# Mutations in the CDR2 and CDR3 loops of a nanobody against a bacterial dodecin domain

## Sequences and site

The target was a dodecin domain-containing protein from Bacteria, and the binder was a nanobody of 123 residues. Residue numbers run sequentially along each chain as shown, not by an antibody numbering scheme.

Target sequence: MTIARVTEISATSPDSFDDAAKQGIERASKTLRGIKSAWIKDQNVMVEDGKITEFKVNLSVTFVLDD

Starting nanobody sequence: QVQLVETGGGLVQAGGSLRLSCAASGSISSIKSMGWFRQAPGKEREFVATIELKYGDTYYADSVKGRFTISRDNGKNMVYLQMHSLKPEDTAIYYCAALDFVIYQFEDDDAYWGQGTQVTVSS

Folding the sequences together gives this model.
């Protein structure tokens, strides 16, 4: 029986939103088995002295529990 | 190693308030989030609230939104759970958790856990 579940994670990167999402999913895969997709809930940037210093994404991650 | 110590639990009448505290010590530089879970007798441990330590973003279980507030004091490595409008169904052991990642509504085997503090809400 396959059951899909959803949880939210947050990740950051100094380089880009893409990198933040990639690193976030990579870290989450150590905890969550069967990650199938993620919905980007929102994106934020941190700014210091007129420059973006961090890219932050909040992801709604769908994963499957295999029994 | 990270050590977490909860305080502030107790007995309170329905409609009352309590404030829980969690002090973190040890190797805390890698900790990115702290939060609260609770476990009532005969039930699975459930998510209550999480705060991201760097930016202060907060996440709450639906059952506590509007009644509970999580906050932090990074200078003291402290996280607080202010509970208002308490109900008998809020009765549980409340556990502080710390993690090197920001995830909620899911227990993580890599999380650090406190020993728990009892909250009892009488009708």
């Amino acid at each position: 029986m396959t059951i899909a579940r959803v949880t939210e994670i947050s990740a950051t990167s100094p380089d880009s939103f893409d990198d933040a999402a990639k690193q976030g999913i990579e870290r989450a895969s150590k905890t969550l088995r069967g990650i199938k997709s993620a919905w980007i809930k929102d994106q934020n940037v941190m700014v210091e002295d007129g420059k973006i210093t961090e890219f932050k994404v909040n992801l709604s991650v769908t994963f499957v529990l295999d029994d | 190693q990270v050590q977490l110590v909860e305080t502030g639990g107790g007995l309170v009448q329905a409609g009352g308030s309590l404030r829980l505290s969690c002090a973190a010590s040890g190797s805390i530089s890698s900790i990115k989030s702290m939060g609260w879970f609770r476990q009532a007798p005969g039930k699975e441990r459930e998510f209550v609230a999480t705060i991201e330590l760097k930016y202060g973003d907060t996440y709450y279980a639906d059952s506590v939104k509007g009644r509970f507030t999580i906050s932090r004091d990074n200078g003291k490595n402290m996280v607080y759970l202010q509970m208002h409008s308490l109900k008998p169904e809020d009765t549980a052991i409340y556990y502080c958790a710390a993690l090197d990642f920001v995830i909620y509504q899911f227990e993580d085997d890599d999380a650090y856990w406190g020993q728990g503090t009892q909250v009892t809400v009488s009708s």

Dodecins are small flavin-binding proteins that assemble into hollow shells of twelve subunits. The site combined a helix carrying Arg27, Ala28 and Thr31, the adjoining Leu32, and strands that included Thr7, Glu8, Ile9, Ser10 and Phe63. Further strand residues, Met46, Glu54 and Lys56, lay under CDR2.

In the starting model, CDR2 of the nanobody paired Lys54 with target Glu54 and Asp57 with target Lys56, while Tyr55 covered Met46. CDR3 supplied most of the remaining contacts. Its Phe101 lay against the helix, Val102 and Tyr104 formed backbone hydrogen bonds with strand residues Ser10 and Glu8, and Ile103 and Phe106 covered nonpolar surface. Asp100 and Asp108 both formed salt bridges with Arg27.

Nothing here was measured: the structures are models, and each outcome reflects how a structure prediction model rated the interface, not an assay. Each mutation was made in the parent sequence, meaning the best-ranked design up to that point.

## Asp108Ser

Asp108, in CDR3, formed a salt bridge with target Arg27 and also hydrogen-bonded to and packed against Thr31. Serine is smaller and uncharged.

The mutation was favored by the calculation, and Ser108 was carried forward. The new side chain made only slight contact with Thr31, but the binder's Asp110 now formed a salt bridge with Arg27 and a hydrogen bond to Thr31. Phe101 gained contact with Thr31 and lost Ile9. Asp110 probably took over the charge pairing that Asp108 had provided.

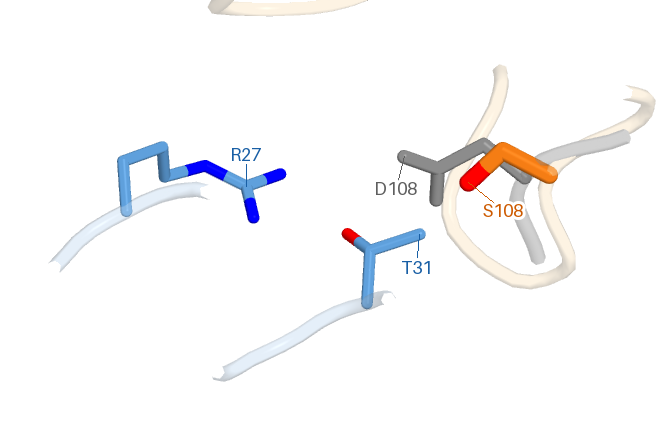
Asp108Ser, with the old side chain in gray, the new one in orange, and target residues Arg27 and Thr31 in blue. These views use one predicted model apiece and draw its polar contacts as dashes; the description keeps to bonds found in a majority of the models.

## Ile103Val

Ile103, in the middle of CDR3, packed against target Thr7, Ile9 and Leu32. Valine keeps the branched, nonpolar character but is one carbon shorter.

This design ranked lower than the parent sequence, which was retained. Val103 still touched Ile9 but no longer reached Thr7 or Leu32, a loss that its smaller size probably explains.

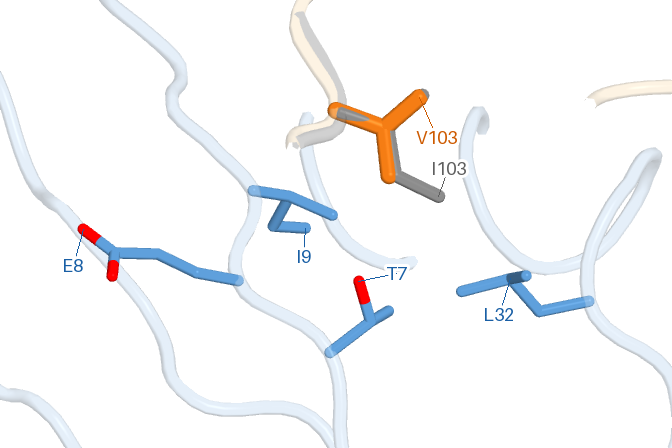
Ile103Val beside target residues Thr7, Glu8, Ile9 and Leu32.

## Asp110Tyr

Asp110, near the end of CDR3, held the salt bridge with target Arg27 and the hydrogen bond to Thr31, and it packed against Thr31. Tyrosine replaces the negative charge with a large aromatic ring.

The calculation strongly disfavored the mutation, and Asp110 was kept. The binder could not be placed on the target with confidence, so no new contacts can be read. Loss of the charge opposite Arg27 is a likely contributor.

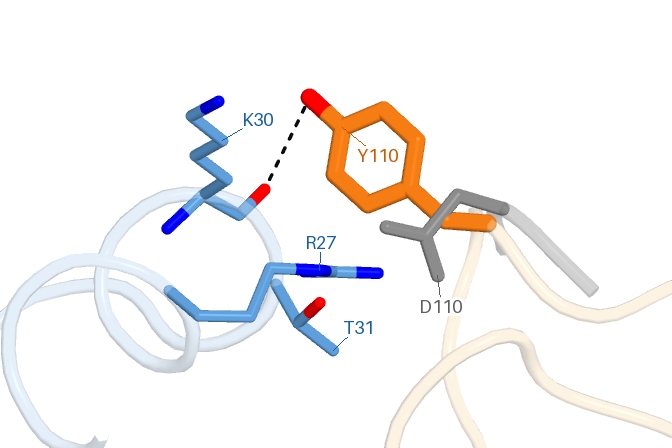
Asp110Tyr beside target residues Arg27, Lys30 and Thr31.

## Ile103Ala

The same Ile103, with its contacts to target Thr7, Ile9 and Leu32, was next cut back to a single methyl group.

The design ranked far lower, and isoleucine stayed in place. The model gave no reliable placement for the complex. Alanine probably leaves too little side chain to cover this surface, in keeping with the smaller drop seen for valine.

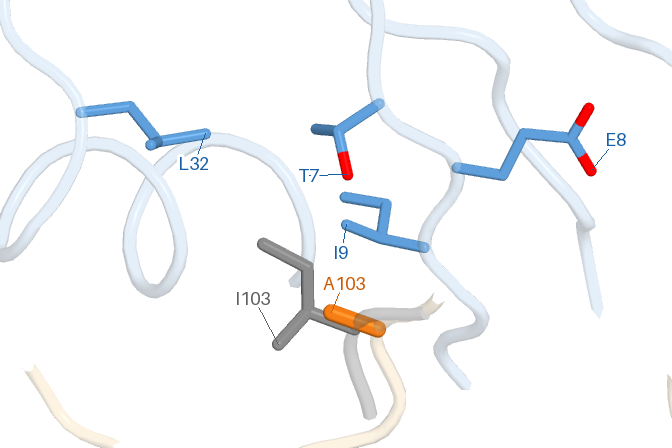
Ile103Ala beside target residues Thr7, Glu8, Ile9 and Leu32.

## Ser108Gly

Ser108, introduced earlier, made only light contact with target Thr31. Glycine removes the side chain altogether.

The mutation was disfavored, and the parent sequence kept its serine. Gly108 made no lasting contact with the target, and the binder's Phe106 lost its packing against Phe63. Glycine's extra backbone freedom may have loosened the loop, although the contacts alone do not prove it.

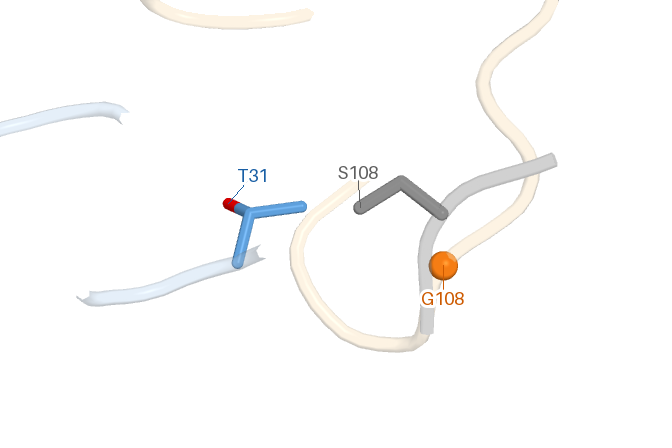
Ser108Gly beside target residue Thr31.

## Phe101Gln

Phe101, in CDR3, lay across the target helix against Arg27, Ala28 and Thr31. Glutamine is polar and lacks the aromatic ring.

This design fell far below the parent sequence, which did not change. No trustworthy binding arrangement was predicted. An uncharged polar chain is probably a poor substitute for the broad nonpolar face of phenylalanine here.

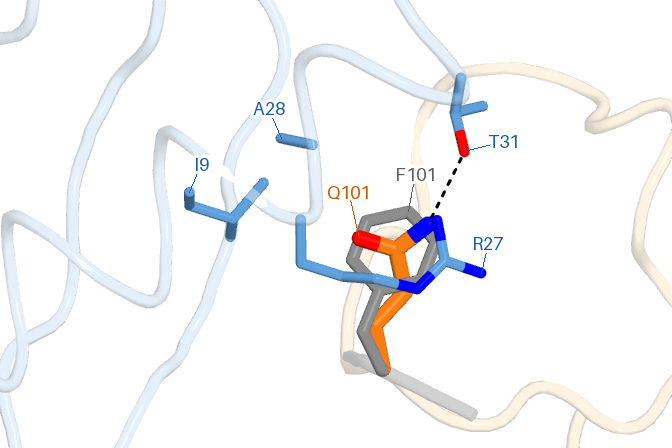
Phe101Gln beside target residues Ile9, Arg27, Ala28 and Thr31.

## Phe106Ser

Phe106, further along CDR3, packed against target Thr31, Leu32 and Phe63. Serine exchanges the ring for a small polar group.

The calculation ranked the design lower, and Phe106 was retained. Ser106 made only a marginal contact with Thr7, while Phe101 moved from Thr31 to Ile9. The likely cost was the nonpolar cover over Leu32 and Phe63.

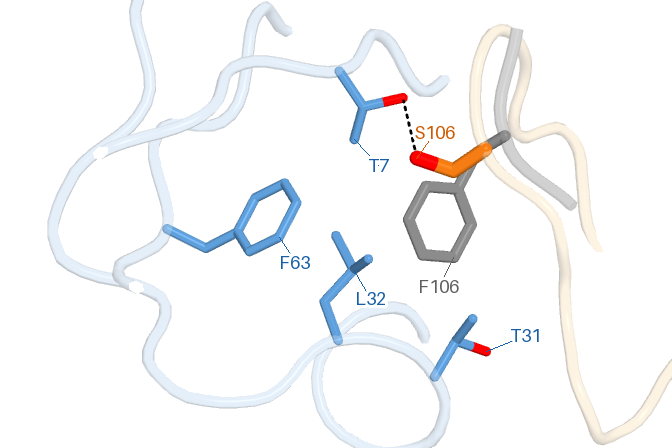
Phe106Ser beside target residues Thr7, Thr31, Leu32 and Phe63.

## Ile103Glu

Ile103 still packed against target Thr7, Ile9 and Leu32. Glutamate is longer and brings a negative charge to a position that had been nonpolar.

The mutation ranked higher, and Glu103 became part of the parent sequence. The new side chain hydrogen-bonded to Thr7 and kept contact with Thr7 and Ile9. The binder's Gln105 gained hydrogen bonds to Thr7 and to the backbone of Glu8. In exchange, Phe101 and Phe106 lost their packing on Thr31, and Tyr104 lost a backbone hydrogen bond to Thr7. A plausible reason is that glutamate has the length to stay on the strand and the polarity to bond with Thr7.

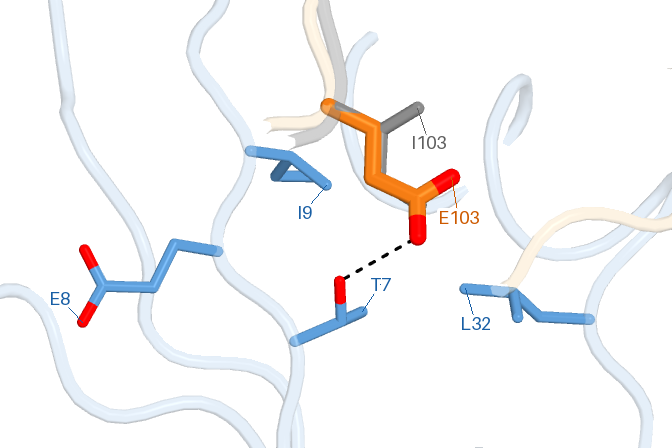
Ile103Glu beside target residues Thr7, Glu8, Ile9 and Leu32.

## Tyr59Met

Tyr59, at the edge of CDR2, packed against target Glu8. Methionine is flexible and nonpolar, without the ring or hydroxyl.

The design was favored over its parent, and Met59 was carried forward. Met59 still packed against Glu8. Elsewhere, the binder's Asp109 gained packing on Thr31 while Ser108 lost a hydrogen bond to the same residue. These modest changes do not clearly explain the gain.

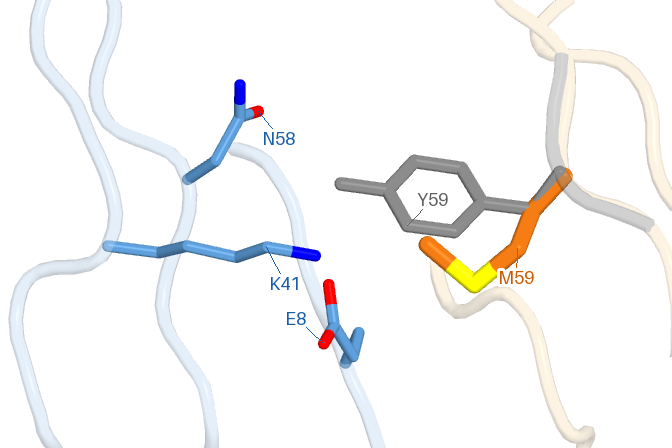
Tyr59Met beside target residues Glu8, Lys41 and Asn58.

## Gln105Asn

Gln105, in CDR3, hydrogen-bonded to target Thr7 and to the backbone of Glu8, and it packed against both residues. Asparagine has the same amide on a chain one carbon shorter.

The shorter residue ranked lower, so Gln105 remained. Asn105 kept both hydrogen bonds but lost its packing on Glu8. Asp109 also lost its contacts with Thr31, including a backbone hydrogen bond, while Ser108 exchanged packing for a hydrogen bond there. The reduced reach of asparagine is the simplest explanation.

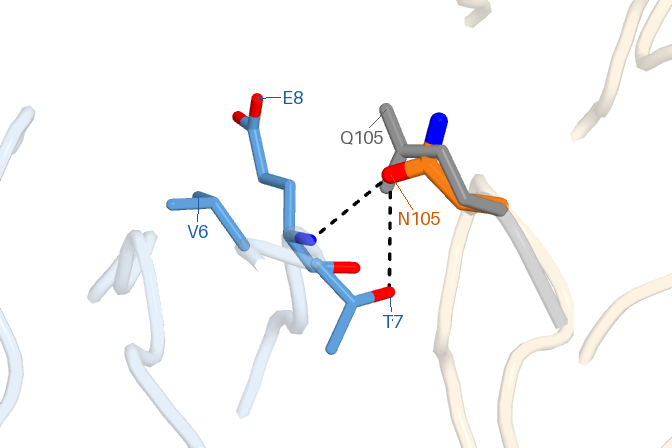
Gln105Asn beside target residues Val6, Thr7 and Glu8.

## Phe101Arg

In the current parent sequence, Phe101 packed against target Arg27 and Ala28. Arginine is long and positively charged.

The calculation rejected this mutation by a wide margin, and phenylalanine was kept. The complex was not placed confidently. Putting a positive charge near Arg27 would be expected to cause repulsion.

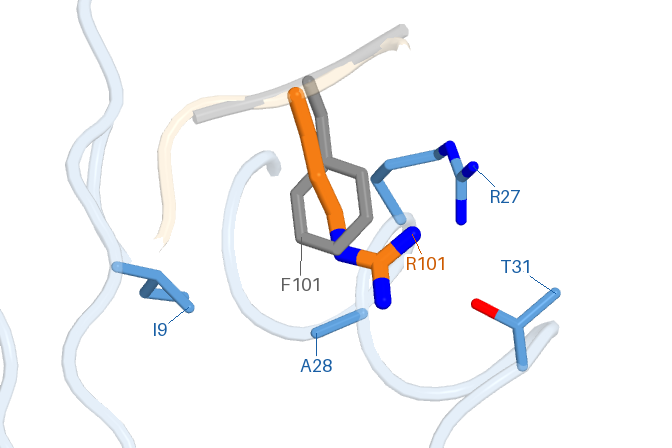
Phe101Arg, laid onto the earlier design's pose, beside target residues Ile9, Arg27, Ala28 and Thr31.

## Phe101Asp

Aspartate at the same position offers a charge opposite to that of target Arg27, but it is short and has no ring to cover Arg27 and Ala28.

It too ranked far lower, leaving Phe101 in place. Again the model settled on no dependable pose. Favorable charge alone apparently could not replace the lost nonpolar surface.

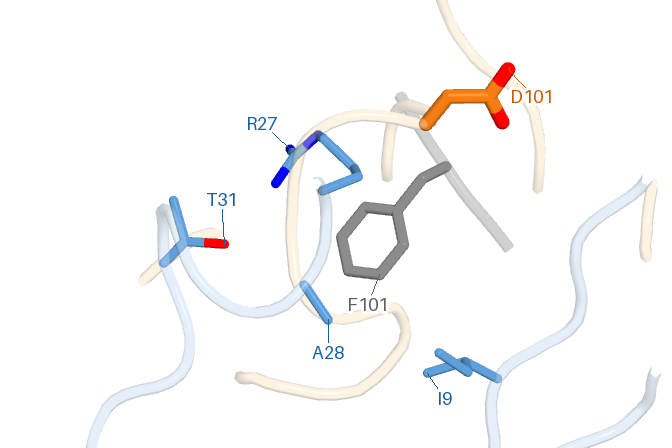
Phe101Asp, laid onto the earlier design's pose, beside target residues Ile9, Arg27, Ala28 and Thr31.

## Ser108Asp

Ser108 now packed against target Thr31. This mutation restored the aspartate of the starting nanobody, but in a sequence that also carried Glu103 and Met59.

The reversal was strongly disfavored, and Ser108 was retained. Asp108 did regain its salt bridge with Arg27 and its hydrogen bond to Thr31. However, Asp109 lost its backbone hydrogen bond and packing on Thr31, and Asp110 lost its hydrogen bond there. Crowding several negative charges together in this stretch is a likely penalty.

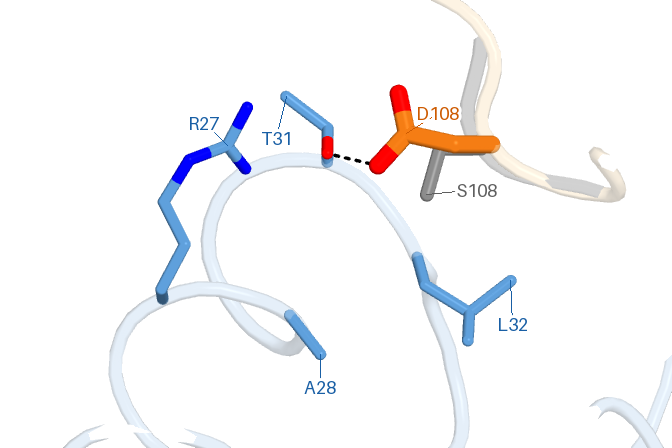
Ser108Asp beside target residues Arg27, Ala28, Thr31 and Leu32.

## Tyr104Val

Tyr104, in CDR3, shared a backbone hydrogen bond with target Glu8 and packed its side chain against the same residue. Valine is smaller and not aromatic.

The design ranked lower, and Tyr104 stayed. Val104 kept both kinds of contact with Glu8, but the binder's Met59 no longer packed there. Ser108 gained a hydrogen bond to Thr31. Valine's smaller surface probably gave weaker cover around Glu8.

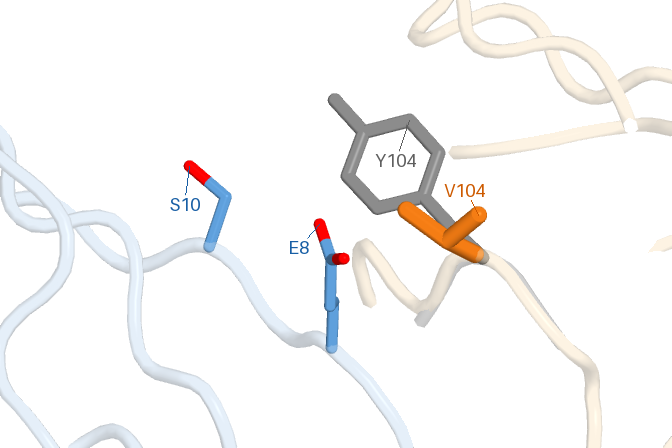
Tyr104Val beside target residues Glu8 and Ser10.

## Ser108Gln

Ser108 packed against target Thr31. Glutamine is uncharged like serine but considerably longer.

This change was heavily disfavored, and serine was kept once more. Gln108 hydrogen-bonded to Arg27 and Thr31 and reached Leu32, yet Asp109 and Asp110 lost the same Thr31 contacts as with aspartate. The bulkier side chain probably displaced its neighbors.

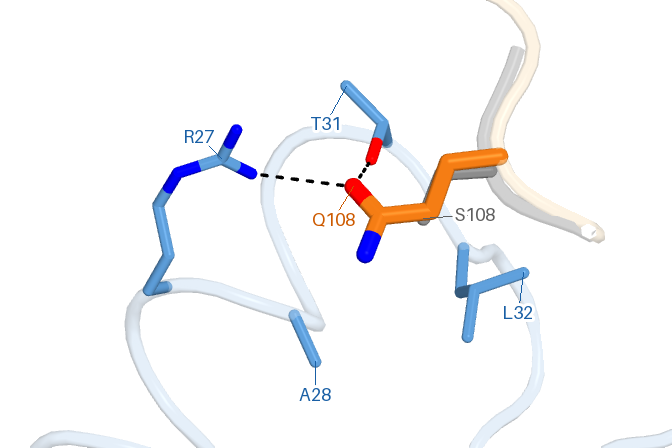
Ser108Gln beside target residues Arg27, Ala28, Thr31 and Leu32.

## Asp110Tyr in the later parent sequence

Asp110 still formed a salt bridge with target Arg27 and both hydrogen-bonded to and packed on Thr31. The tyrosine mutation was repeated, now alongside Glu103 and Met59.

It again ranked far lower, and Asp110 was retained. No confident arrangement emerged in this background either, consistent with a need for negative charge facing Arg27.

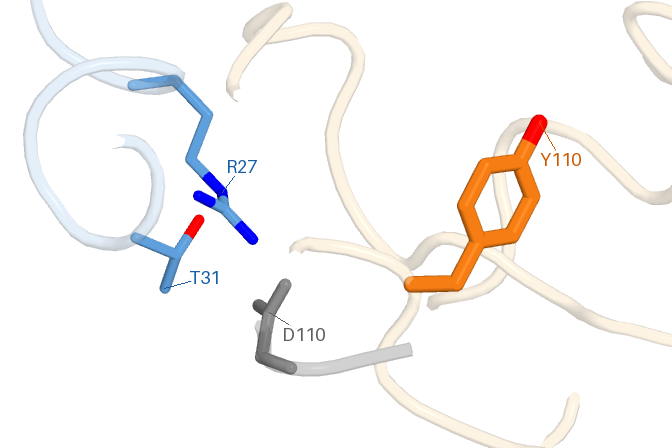
Asp110Tyr, laid onto the earlier design's pose, beside target residues Arg27 and Thr31.

## Phe101Tyr

Phe101 packed against target Arg27 and Ala28. Tyrosine keeps the aromatic ring and adds a hydroxyl.

The calculation separated the two designs by almost nothing, and the parent sequence was left unchanged. Tyr101 held Arg27 and Ala28 and added Ile9, whereas Asp109 lost its contacts with Thr31 and Ser108 traded packing there for a hydrogen bond. Retention of the ring probably explains why this substitution was tolerated.

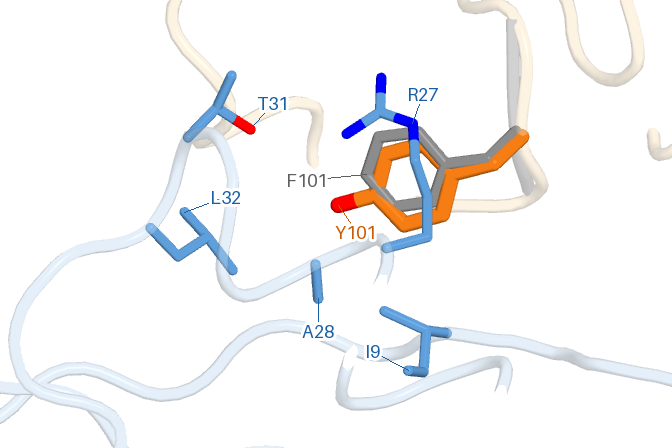
Phe101Tyr beside target residues Ile9, Arg27, Ala28, Thr31 and Leu32.

## Final design

The best-ranked design carried Asp108Ser + Ile103Glu + Tyr59Met and ranked far higher than the starting nanobody. Its interface was predicted with confidence.

Final nanobody sequence: QVQLVETGGGLVQAGGSLRLSCAASGSISSIKSMGWFRQAPGKEREFVATIELKYGDTMYADSVKGRFTISRDNGKNMVYLQMHSLKPEDTAIYYCAALDFVEYQFESDDAYWGQGTQVTVSS

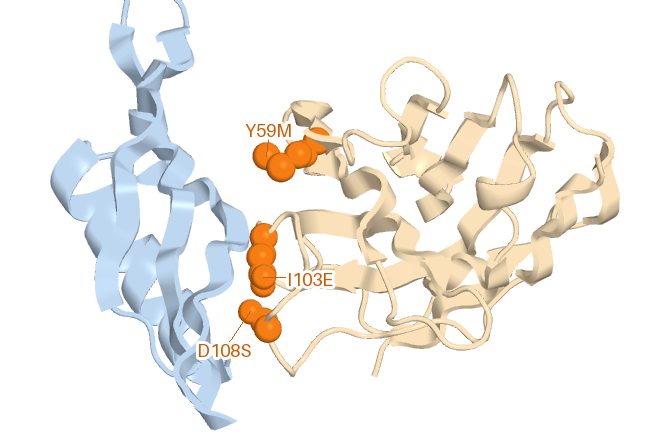
The whole final complex, with the target in pale blue, the binder in pale orange, and the side chains that differ from the start shown as orange spheres.

## What this target wants from a binder

The predictions favor an aromatic residue at binder position 101, lying against the target helix at Arg27 and Ala28. Phenylalanine and tyrosine ranked about equally, whereas glutamine, arginine and aspartate were all strongly disfavored. Position 110 favors aspartate, which pairs with Arg27; tyrosine failed there in both backgrounds.

Position 108 favors a small polar side chain. Serine outranked glycine, aspartate and glutamine, and the last two lost ground despite making more direct contacts of their own. A new contact is therefore a poor bargain if it costs those of neighboring residues.

Along the strand at Thr7, Glu8 and Ile9, position 103 favors reach, with glutamate above isoleucine and the shorter valine and alanine lower still. Glutamine is preferred to asparagine at 105, and tyrosine to valine at 104. Methionine outranked tyrosine at 59, for reasons the contacts leave open. Phenylalanine was preferred to serine at 106, but this was tested only before Glu103 was introduced, and Phe106 is not among the final contacts.

The CDR2 pairings of Lys54 with target Glu54 and Asp57 with target Lys56 persisted from start to finish. They were never mutated, so their importance remains an expectation based on complementary charge.